Substitutions in a nanobody against a Variovorax DUF5329 protein

The target, a DUF5329 domain-containing protein from Variovorax: MNLIRFLQRLLATTAVALCVAGLAYATPSPSEQKVIETLIERVADHKSMKFMRNGEEHDAAEAARHLRAKYDHFKDKIVTAEDFIRLCGTRSEVTKVPYKVRTANKGTRNSADFLHEELRQVRRQAKV

The starting nanobody: QVQLVESGGGLVQSGDSLRLSCTASGRISSLTVIGWYRQAPGKRRELVADIFRSGKKSYADSVKGRFTISRDNTKDTVYLQMNSLKPEDTAVYYCNADRFAHGAKYWGKGTQVTVSS

Computed backbone of the complex, before any changes:
Amino acid sequence: MNLIRFLQRLLATTAVALCVAGLAYATPSPSEQKVIETLIERVADHKSMKFMRNGEEHDAAEAARHLRAKYDHFKDKIVTAEDFIRLCGTRSEVTKVPYKVRTANKGTRNSADFLHEELRQVRRQAKV
Amino acid sequence: QVQLVESGGGLVQSGDSLRLSCTASGRISSLTVIGWYRQAPGKRRELVADIFRSGKKSYADSVKGRFTISRDNTKDTVYLQMNSLKPEDTAVYYCNADRFAHGAKYWGKGTQVTVSS
Repeated sequence: MNLIRFLQRLLATTAVALCVAGLAYATPSPSEQKVIETLIERVADHKSMKFMRNGEEHDAAEAARHLRAKYDHFKDKIVTAEDFIRLCGTRSEVTKVPYKVRTANKGTRNSADFLHEELRQVRRQAKV
Repeated sequence: QVQLVESGGGLVQSGDSLRLSCTASGRISSLTVIGWYRQAPGKRRELVADIFRSGKKSYADSVKGRFTISRDNTKDTVYLQMNSLKPEDTAVYYCNADRFAHGAKYWGKGTQVTVSS
């Protein structure tokens, strides 16, 4: 007998959550924005790494600049740092070629894999 | 296609100020980032300052507190105010812009800045 009331309360709770999510737009929370900014700063700090985009090598400062430009472009579609990596740090929009990074000791790897490793470190450091 | 033209370079003394301008042939609001690189003789080109479409600014550590980037969308122009200039700031300064997509980059021809001691 309470099943209809339970479903109505569940539906109302779901509707409120959807309305709140819809009103928030696709934009990161203040804490998640700090995570994304820290991730970009860590890229800029990897001064010995090379960042490859469409067959061209870029230094860390150029890579961070590119990530900020893509972040700005996709800002309305990014809620999490994982969204940021998927949309900004993974591949060229035009050529679809995956971005790569290279270090002397690890060779060449996907930029997305590198960024997910950095993100795990950033999230660990944010814990108390 | 966007063309970038720099102006405002010159010879100045240590401690002086200069203001560089970069005027775009198209709307600068269509660019995701526009800013300045510099290259001193015998050195690699380095990023100096950027302004992003959002209005966020970024500076090289060597120029923080001395240089200010700004933008006037009505004139399609970006400015670099360079205060407290040092001989180490001597370089050719290049305007650079990037449009979102596969690394389409636009470069100016550069303007010489020379700071004598």

The site is a helical stretch of the target that presents Arg65, Arg68, Ala69, Lys70, Asp72 and His73, with Arg53 on a nearby strand and Glu93 and Val94 in a loop. The nanobody meets it with all three CDRs and with framework residues Tyr37 and Leu47. Numbering runs sequentially along each chain and follows no antibody scheme.

Every structure and every verdict on binding here is computed, not measured. Each candidate is made from, and compared with, the best design so far, called the parent.

1. N96E changes a CDR3 asparagine that hydrogen-bonds to target Arg65, partly through backbone. The candidate ranks worse and is dropped. It has no reliable pose to inspect. Glutamate might seem a natural partner for arginine, but it is longer and lacks the amide's donor group, so it may not fit the same bonding geometry.

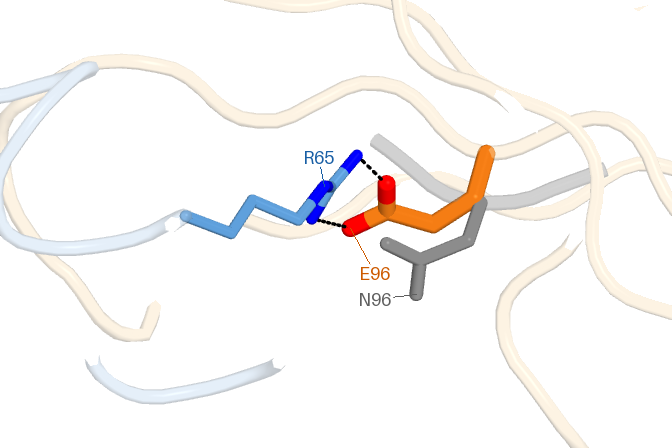
N96E beside target Arg65, with the old side chain gray, the new one orange and target residues blue. Dashes in these pictures mark polar contacts in a single prediction; a bond that most other predictions lack is treated as absent in the text.

2. F52W and S54R alter CDR2, where Phe52 lies against target Arg65, Arg68 and Ala69, and Ser54 hydrogen-bonds to target Asp72. The predicted effect is strongly negative, and the parent stays. The model cannot place this candidate with confidence. Both side chains grow, so crowding against the helix is plausible, though either could be responsible.

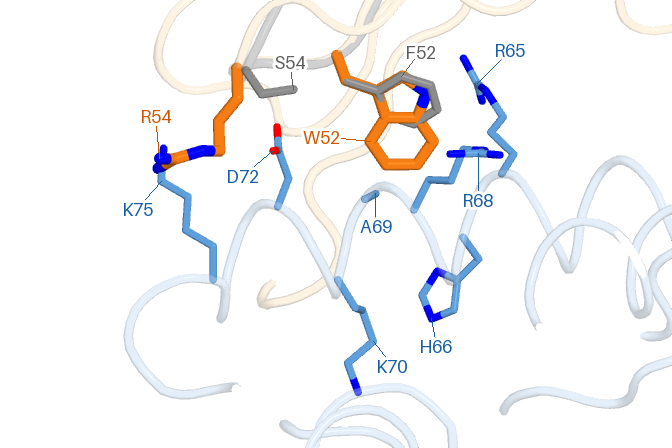
F52W and S54R overlaid on the parent's pose, near target Arg65, Arg68, Ala69 and Asp72.

3. D50Q, F52Y and A97Y come together. Asp50 forms a salt bridge with target Arg65, Phe52 rests on the helix, and Ala97 only grazes Arg65. This is a much poorer predicted binder and is set aside. No dependable pose emerges. Glutamine cannot keep the charge pairing, a likely cost, but the two new tyrosines may contribute.

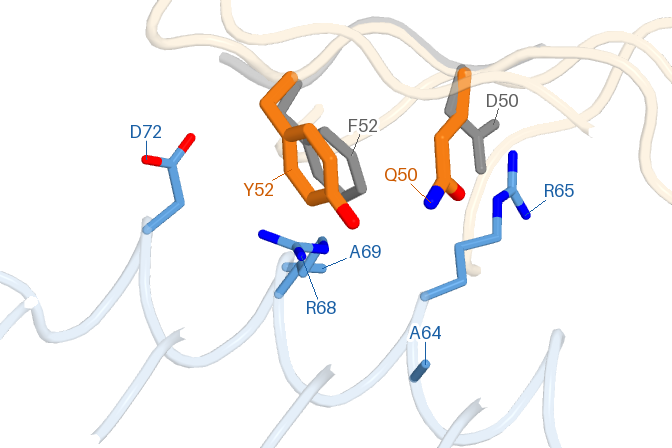
F52Y and D50Q overlaid on the parent's pose, near target Arg65, Arg68, Ala69 and Asp72.

4. T32S and V33I are conservative changes in CDR1. Thr32 touches target Ala69, and Val33 touches both Arg65 and Ala69. By the model, the candidate is less likely to bind, so neither is kept. Its placement is uncertain. One position loses a methyl group and the other gains one, and their effects cannot be separated here.

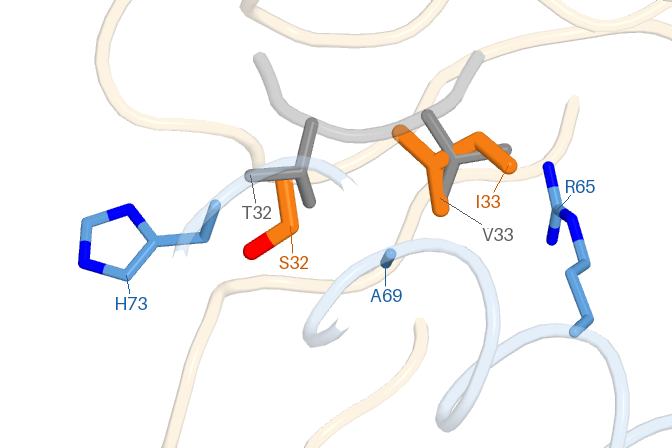
V33I and T32S with target Arg65, Ala69 and His73.

5. V33L alone replaces the valine that sits against target Arg65 and Ala69. The candidate ranks far worse, and valine stays. Again there is no trustworthy pose. Since isoleucine also appears in a losing candidate, the likely reading is that this space fits valine and little more.

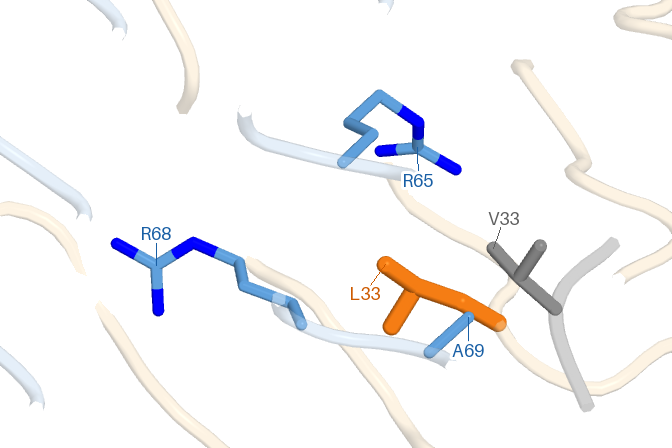
V33L with target Arg65, Arg68 and Ala69.

6. F52L and N96S shrink two binder residues that meet target Arg65: the ring that also covers Arg68 and Ala69, and the hydrogen-bonding amide. The modelled interface deteriorates, and the pair is discarded. The pose is unresolved. Leucine offers no flat face and serine has less reach, so either may leave Arg65 less well held.

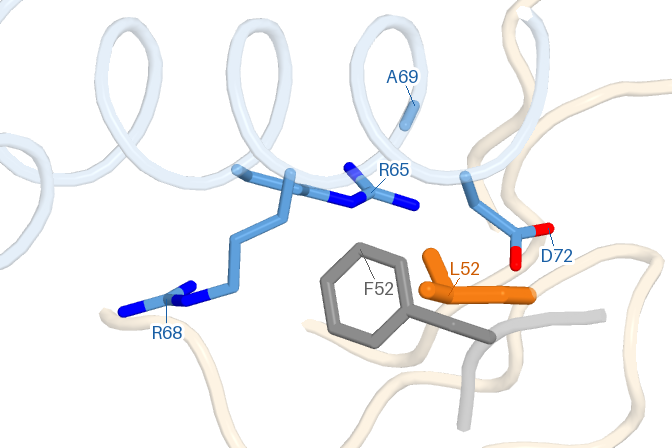
F52L with target Arg65, Arg68, Ala69 and Asp72.

7. A101Y puts a large ring in CDR3, where alanine just brushes target Val94. The ranking is essentially unchanged, and the parent is retained. Tyrosine does pack against target Glu93 and Val94. There appears to be room here, but the extra contact brings no predicted gain.

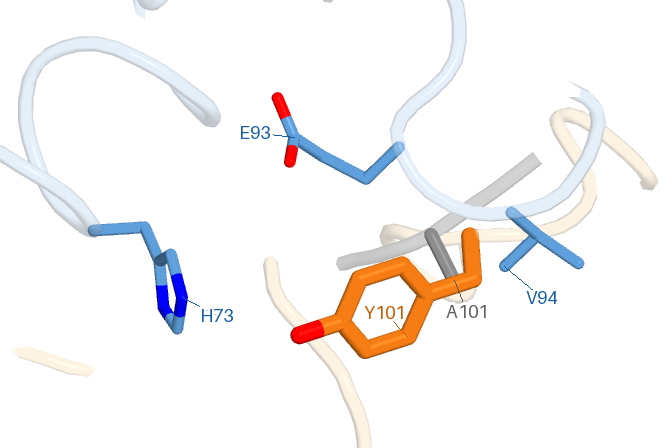
A101Y with target His73, Glu93 and Val94.

8. G35W, F100P and A101N are combined. Gly35 is at the edge of contact with target Arg65, Phe100 lies on target Lys70, His73 and Glu93, and Ala101 skims Val94. The candidate is far less likely to bind, by the model, and goes no further. It finds no convincing pose. Tryptophan in place of glycine so near Arg65 could well clash, although the CDR3 changes cannot be excluded.

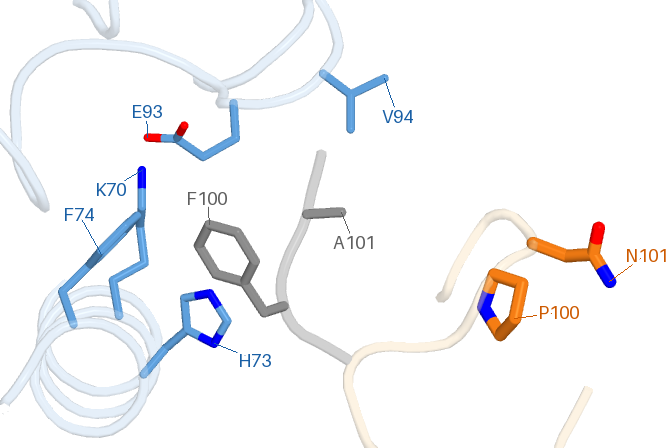
F100P and A101N overlaid on the parent's pose, near target Lys70, His73, Glu93 and Val94.

9. D98L replaces a CDR3 aspartate that makes only glancing contact with target Arg65 and His66. The candidate ranks better and becomes the parent. Leucine packs against Arg65. The aspartate formed no salt bridge, so a nonpolar side chain probably serves better here, covering the arginine without the cost of shielding a charge from water.

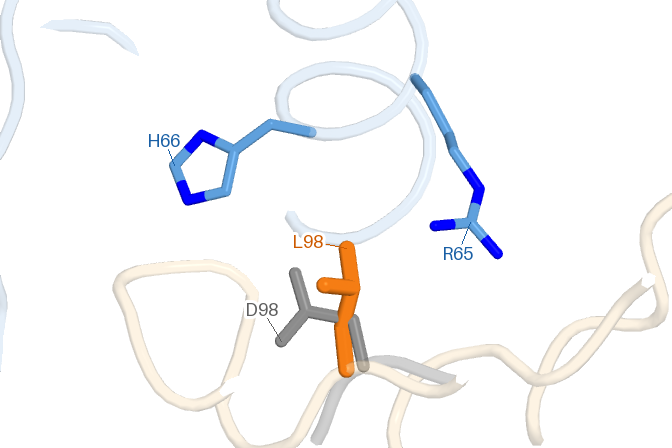
D98L with target Arg65 and His66.

10. K56R and F100V follow. Lys56 in CDR2 hardly reaches target Glu37 and Asp72, and in this parent Phe100 has no consistent target contact. The predicted effect is positive, and both are carried forward. Arg56 forms a salt bridge with Glu37 and lies against target Arg68 despite their like charges, while Val100 settles on target Ala69, Lys70 and His73. Elsewhere, binder Tyr37 shifts from target Arg65 to Glu62. Both substitutions add contacts, so the gain could come from either.

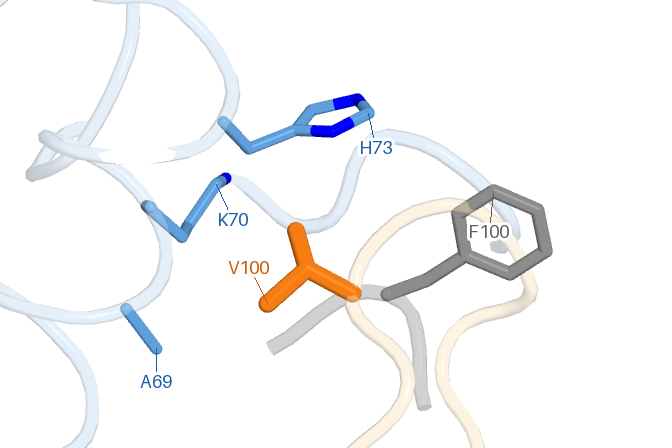
F100V with target Ala69, Lys70 and His73.

11. G103D adds a side chain to a CDR3 glycine that lightly touches target Val94. The predicted effect is neutral, so the parent is unchanged. Asp103 hydrogen-bonds to target Asn54 and Ser92, but binder Val33 and Asn96 each lose a contact with target Arg65, among other shifts. The gains and losses may simply cancel.

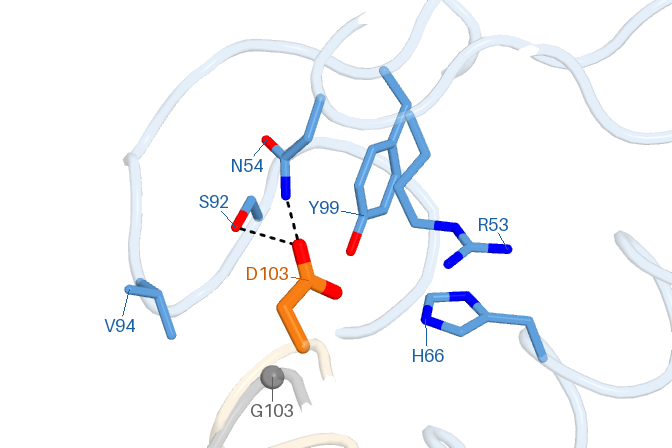
G103D with target Asn54, His66, Ser92, Val94 and Tyr99.

12. F52Y and S54D return to CDR2. Phe52 now rests on target Arg68 and Ala69, and Ser54 is only marginally in touch with target Asp72. The result is a poorer predicted binder, which is not kept. Tyr52 retains the ring's contacts, but Asp54 sits against Asp72. Repulsion between the carboxylates is the likelier cause, even though binder Arg53 gains a salt bridge to Asp72.

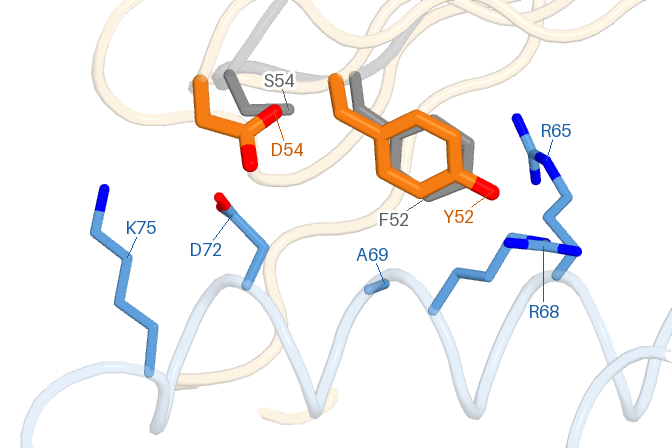
F52Y and S54D with target Arg65, Arg68, Ala69, Asp72 and Lys75.

13. T32R, G35D, R53Y and K105R are made at once. Thr32 packs on target Ala69, Gly35 and binder Arg53 graze target Arg65 and His73 respectively, and Lys105 pairs with target Glu56. The modelled interface deteriorates sharply, and all are dropped. Without a credible pose, the cause is open. A long arginine at 32 or any side chain at 35 could crowd the helix.

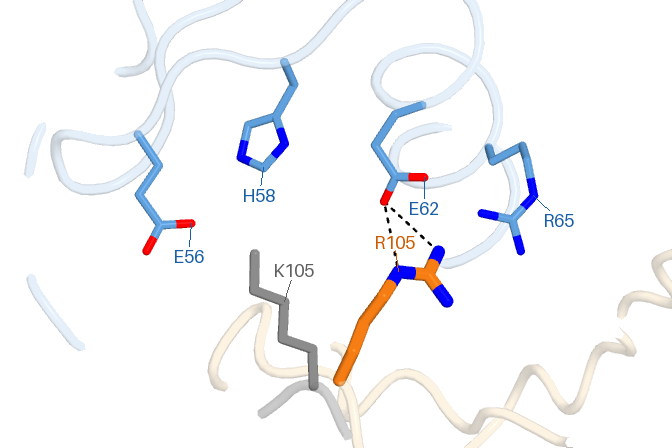
K105R with target Glu56, His58, Glu62 and Arg65.

14. T32S, L98F and G103D act on the threonine against target Ala69, the leucine against target Arg65 and the glycine near target Val94. This is a better predicted binder and takes over as parent. Ser32 keeps only a faint contact with Ala69, and Phe98 packs on target His66 and Ala69. Asp103 again bonds to target Asn54 and Ser92, and binder Tyr37 gains a hydrogen bond to target Glu62. Because G103D alone was neutral, the broader packing of Phe98 is an attractive explanation, but it is not isolated.

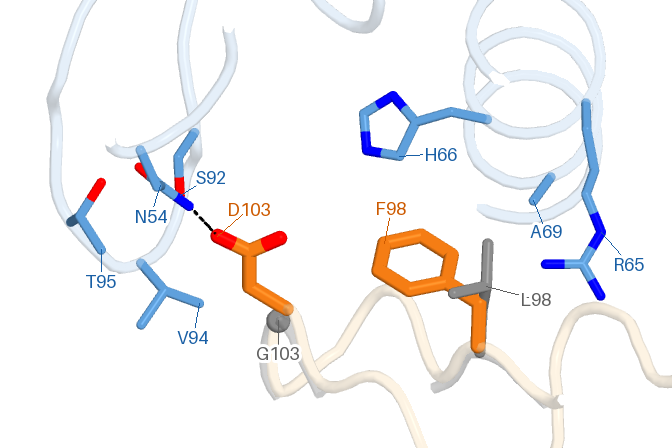
L98F and G103D with target Asn54, Arg65, His66, Ala69, Ser92 and Val94.

15. S32N and K105D change the serine that scarcely meets target Ala69 and the lysine paired with target Glu56. The modelled interface improves, and the candidate is the new parent. Asn32 hydrogen-bonds to target His73, and Asp105 forms salt bridges with target Arg53 and Arg65, although binder Arg56 loses its bridge to target Glu37. In the starting design Lys105 lay close to target Arg53, so an acid probably suits this basic patch better. Asn32 may share the credit.

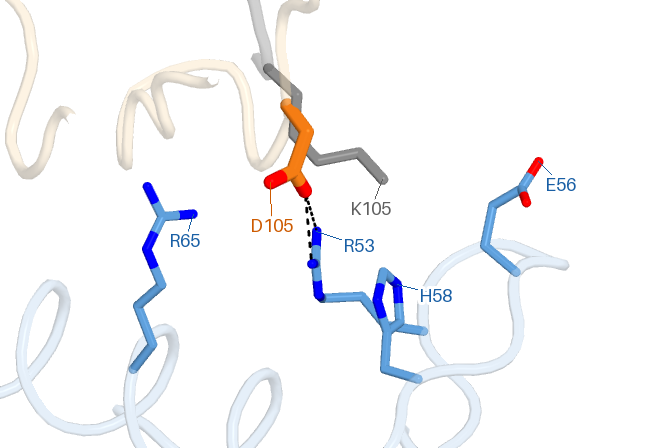
K105D with target Arg53, Glu56, His58 and Arg65.

16. S54N, S58V, V100P and A101I span CDR2 and CDR3. Ser54 and Ala101 lightly touch target Asp72 and Val94 respectively, Ser58 has no stable contact, and Val100 lies on target Ala69, Lys70, His73 and Phe74. By the model, the candidate is more likely to bind, and it replaces the parent. Pro100 keeps those contacts except Phe74, Ile101 makes only slight ones, and binder Asn54 and Val58 make none that persist. Binder Asn32 now bonds to Asp72 and, like Val33, packs on Ala69. The contacts do not clearly explain the gain, though proline may stiffen the loop. Its acceptance here adds to the suspicion of G35W in candidate 8, albeit in a different background.

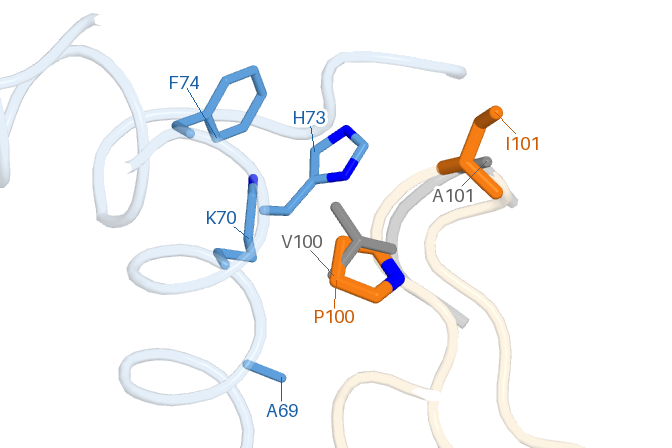
V100P and A101I with target Ala69, Lys70, His73 and Phe74.

17. G35I and R53K replace the glycine bordering target Arg65 and the binder arginine that now forms a salt bridge with target Asp72. The candidate ranks far worse, and the parent stands. No pose is well supported. Lysine keeps the charge, if not the same geometry, which makes bulk at 35 the stronger suspect.

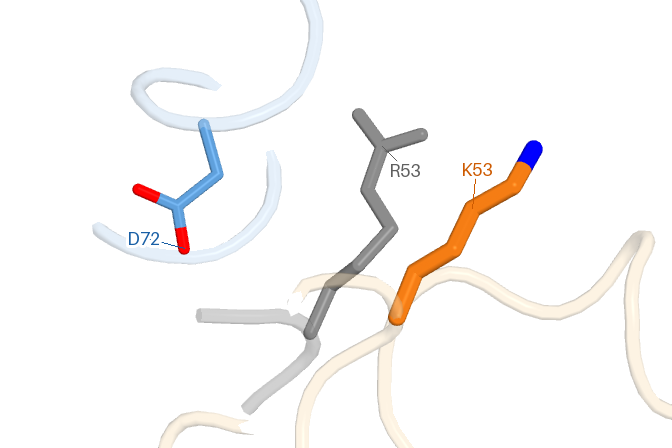
R53K with target Asp72.

The best design is candidate 16, which ranks far better than the start and has a confidently predicted interface: QVQLVESGGGLVQSGDSLRLSCTASGRISSLNVIGWYRQAPGKRRELVADIFRNGRKVYADSVKGRFTISRDNTKDTVYLQMNSLKPEDTAVYYCNAFRPIHDADYWGKGTQVTVSS

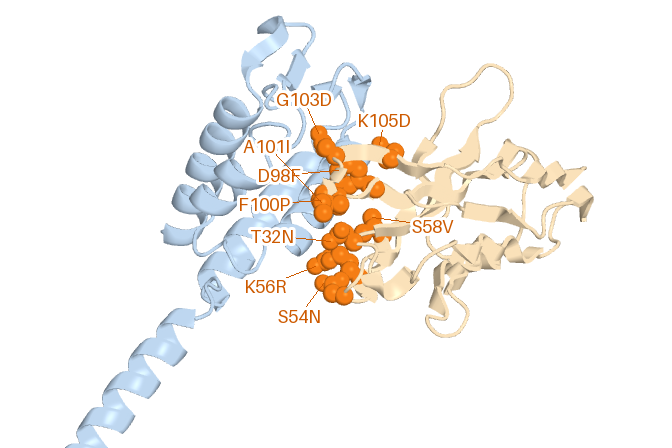
The final complex, with the target pale blue, the binder pale orange and side chains that differ from the start as orange spheres.

The predictions favor a binder that surrounds target Arg65. Asp50 and Asp105 supply negative charge, Asn96 supplies hydrogen bonds, and Val33, Leu47 and Phe52 provide close packing. Asp105 also pairs with target Arg53. Along the helix, the target's His66, Ala69, Lys70 and His73 take nonpolar side chains, with phenylalanine at binder position 98 and a compact valine or proline at 100.

Around this core, the favored contacts are polar. In the final model, binder Asn32 and Arg53 engage target Asp72, Tyr37 and Arg45 engage target Glu62, and Arg56 pairs with target Glu37. Asp103 bonds to target Asn54, His66, Ser92 and Tyr99, though that substitution gave no predicted gain alone.

The predictions argue against enlarging Val33, putting glutamate at 96 or placing an acid at 54 beside target Asp72. They also favor keeping Gly35, Asp50 and Phe52: every candidate that changes one of them ranks worse, although none of those changes is tested alone.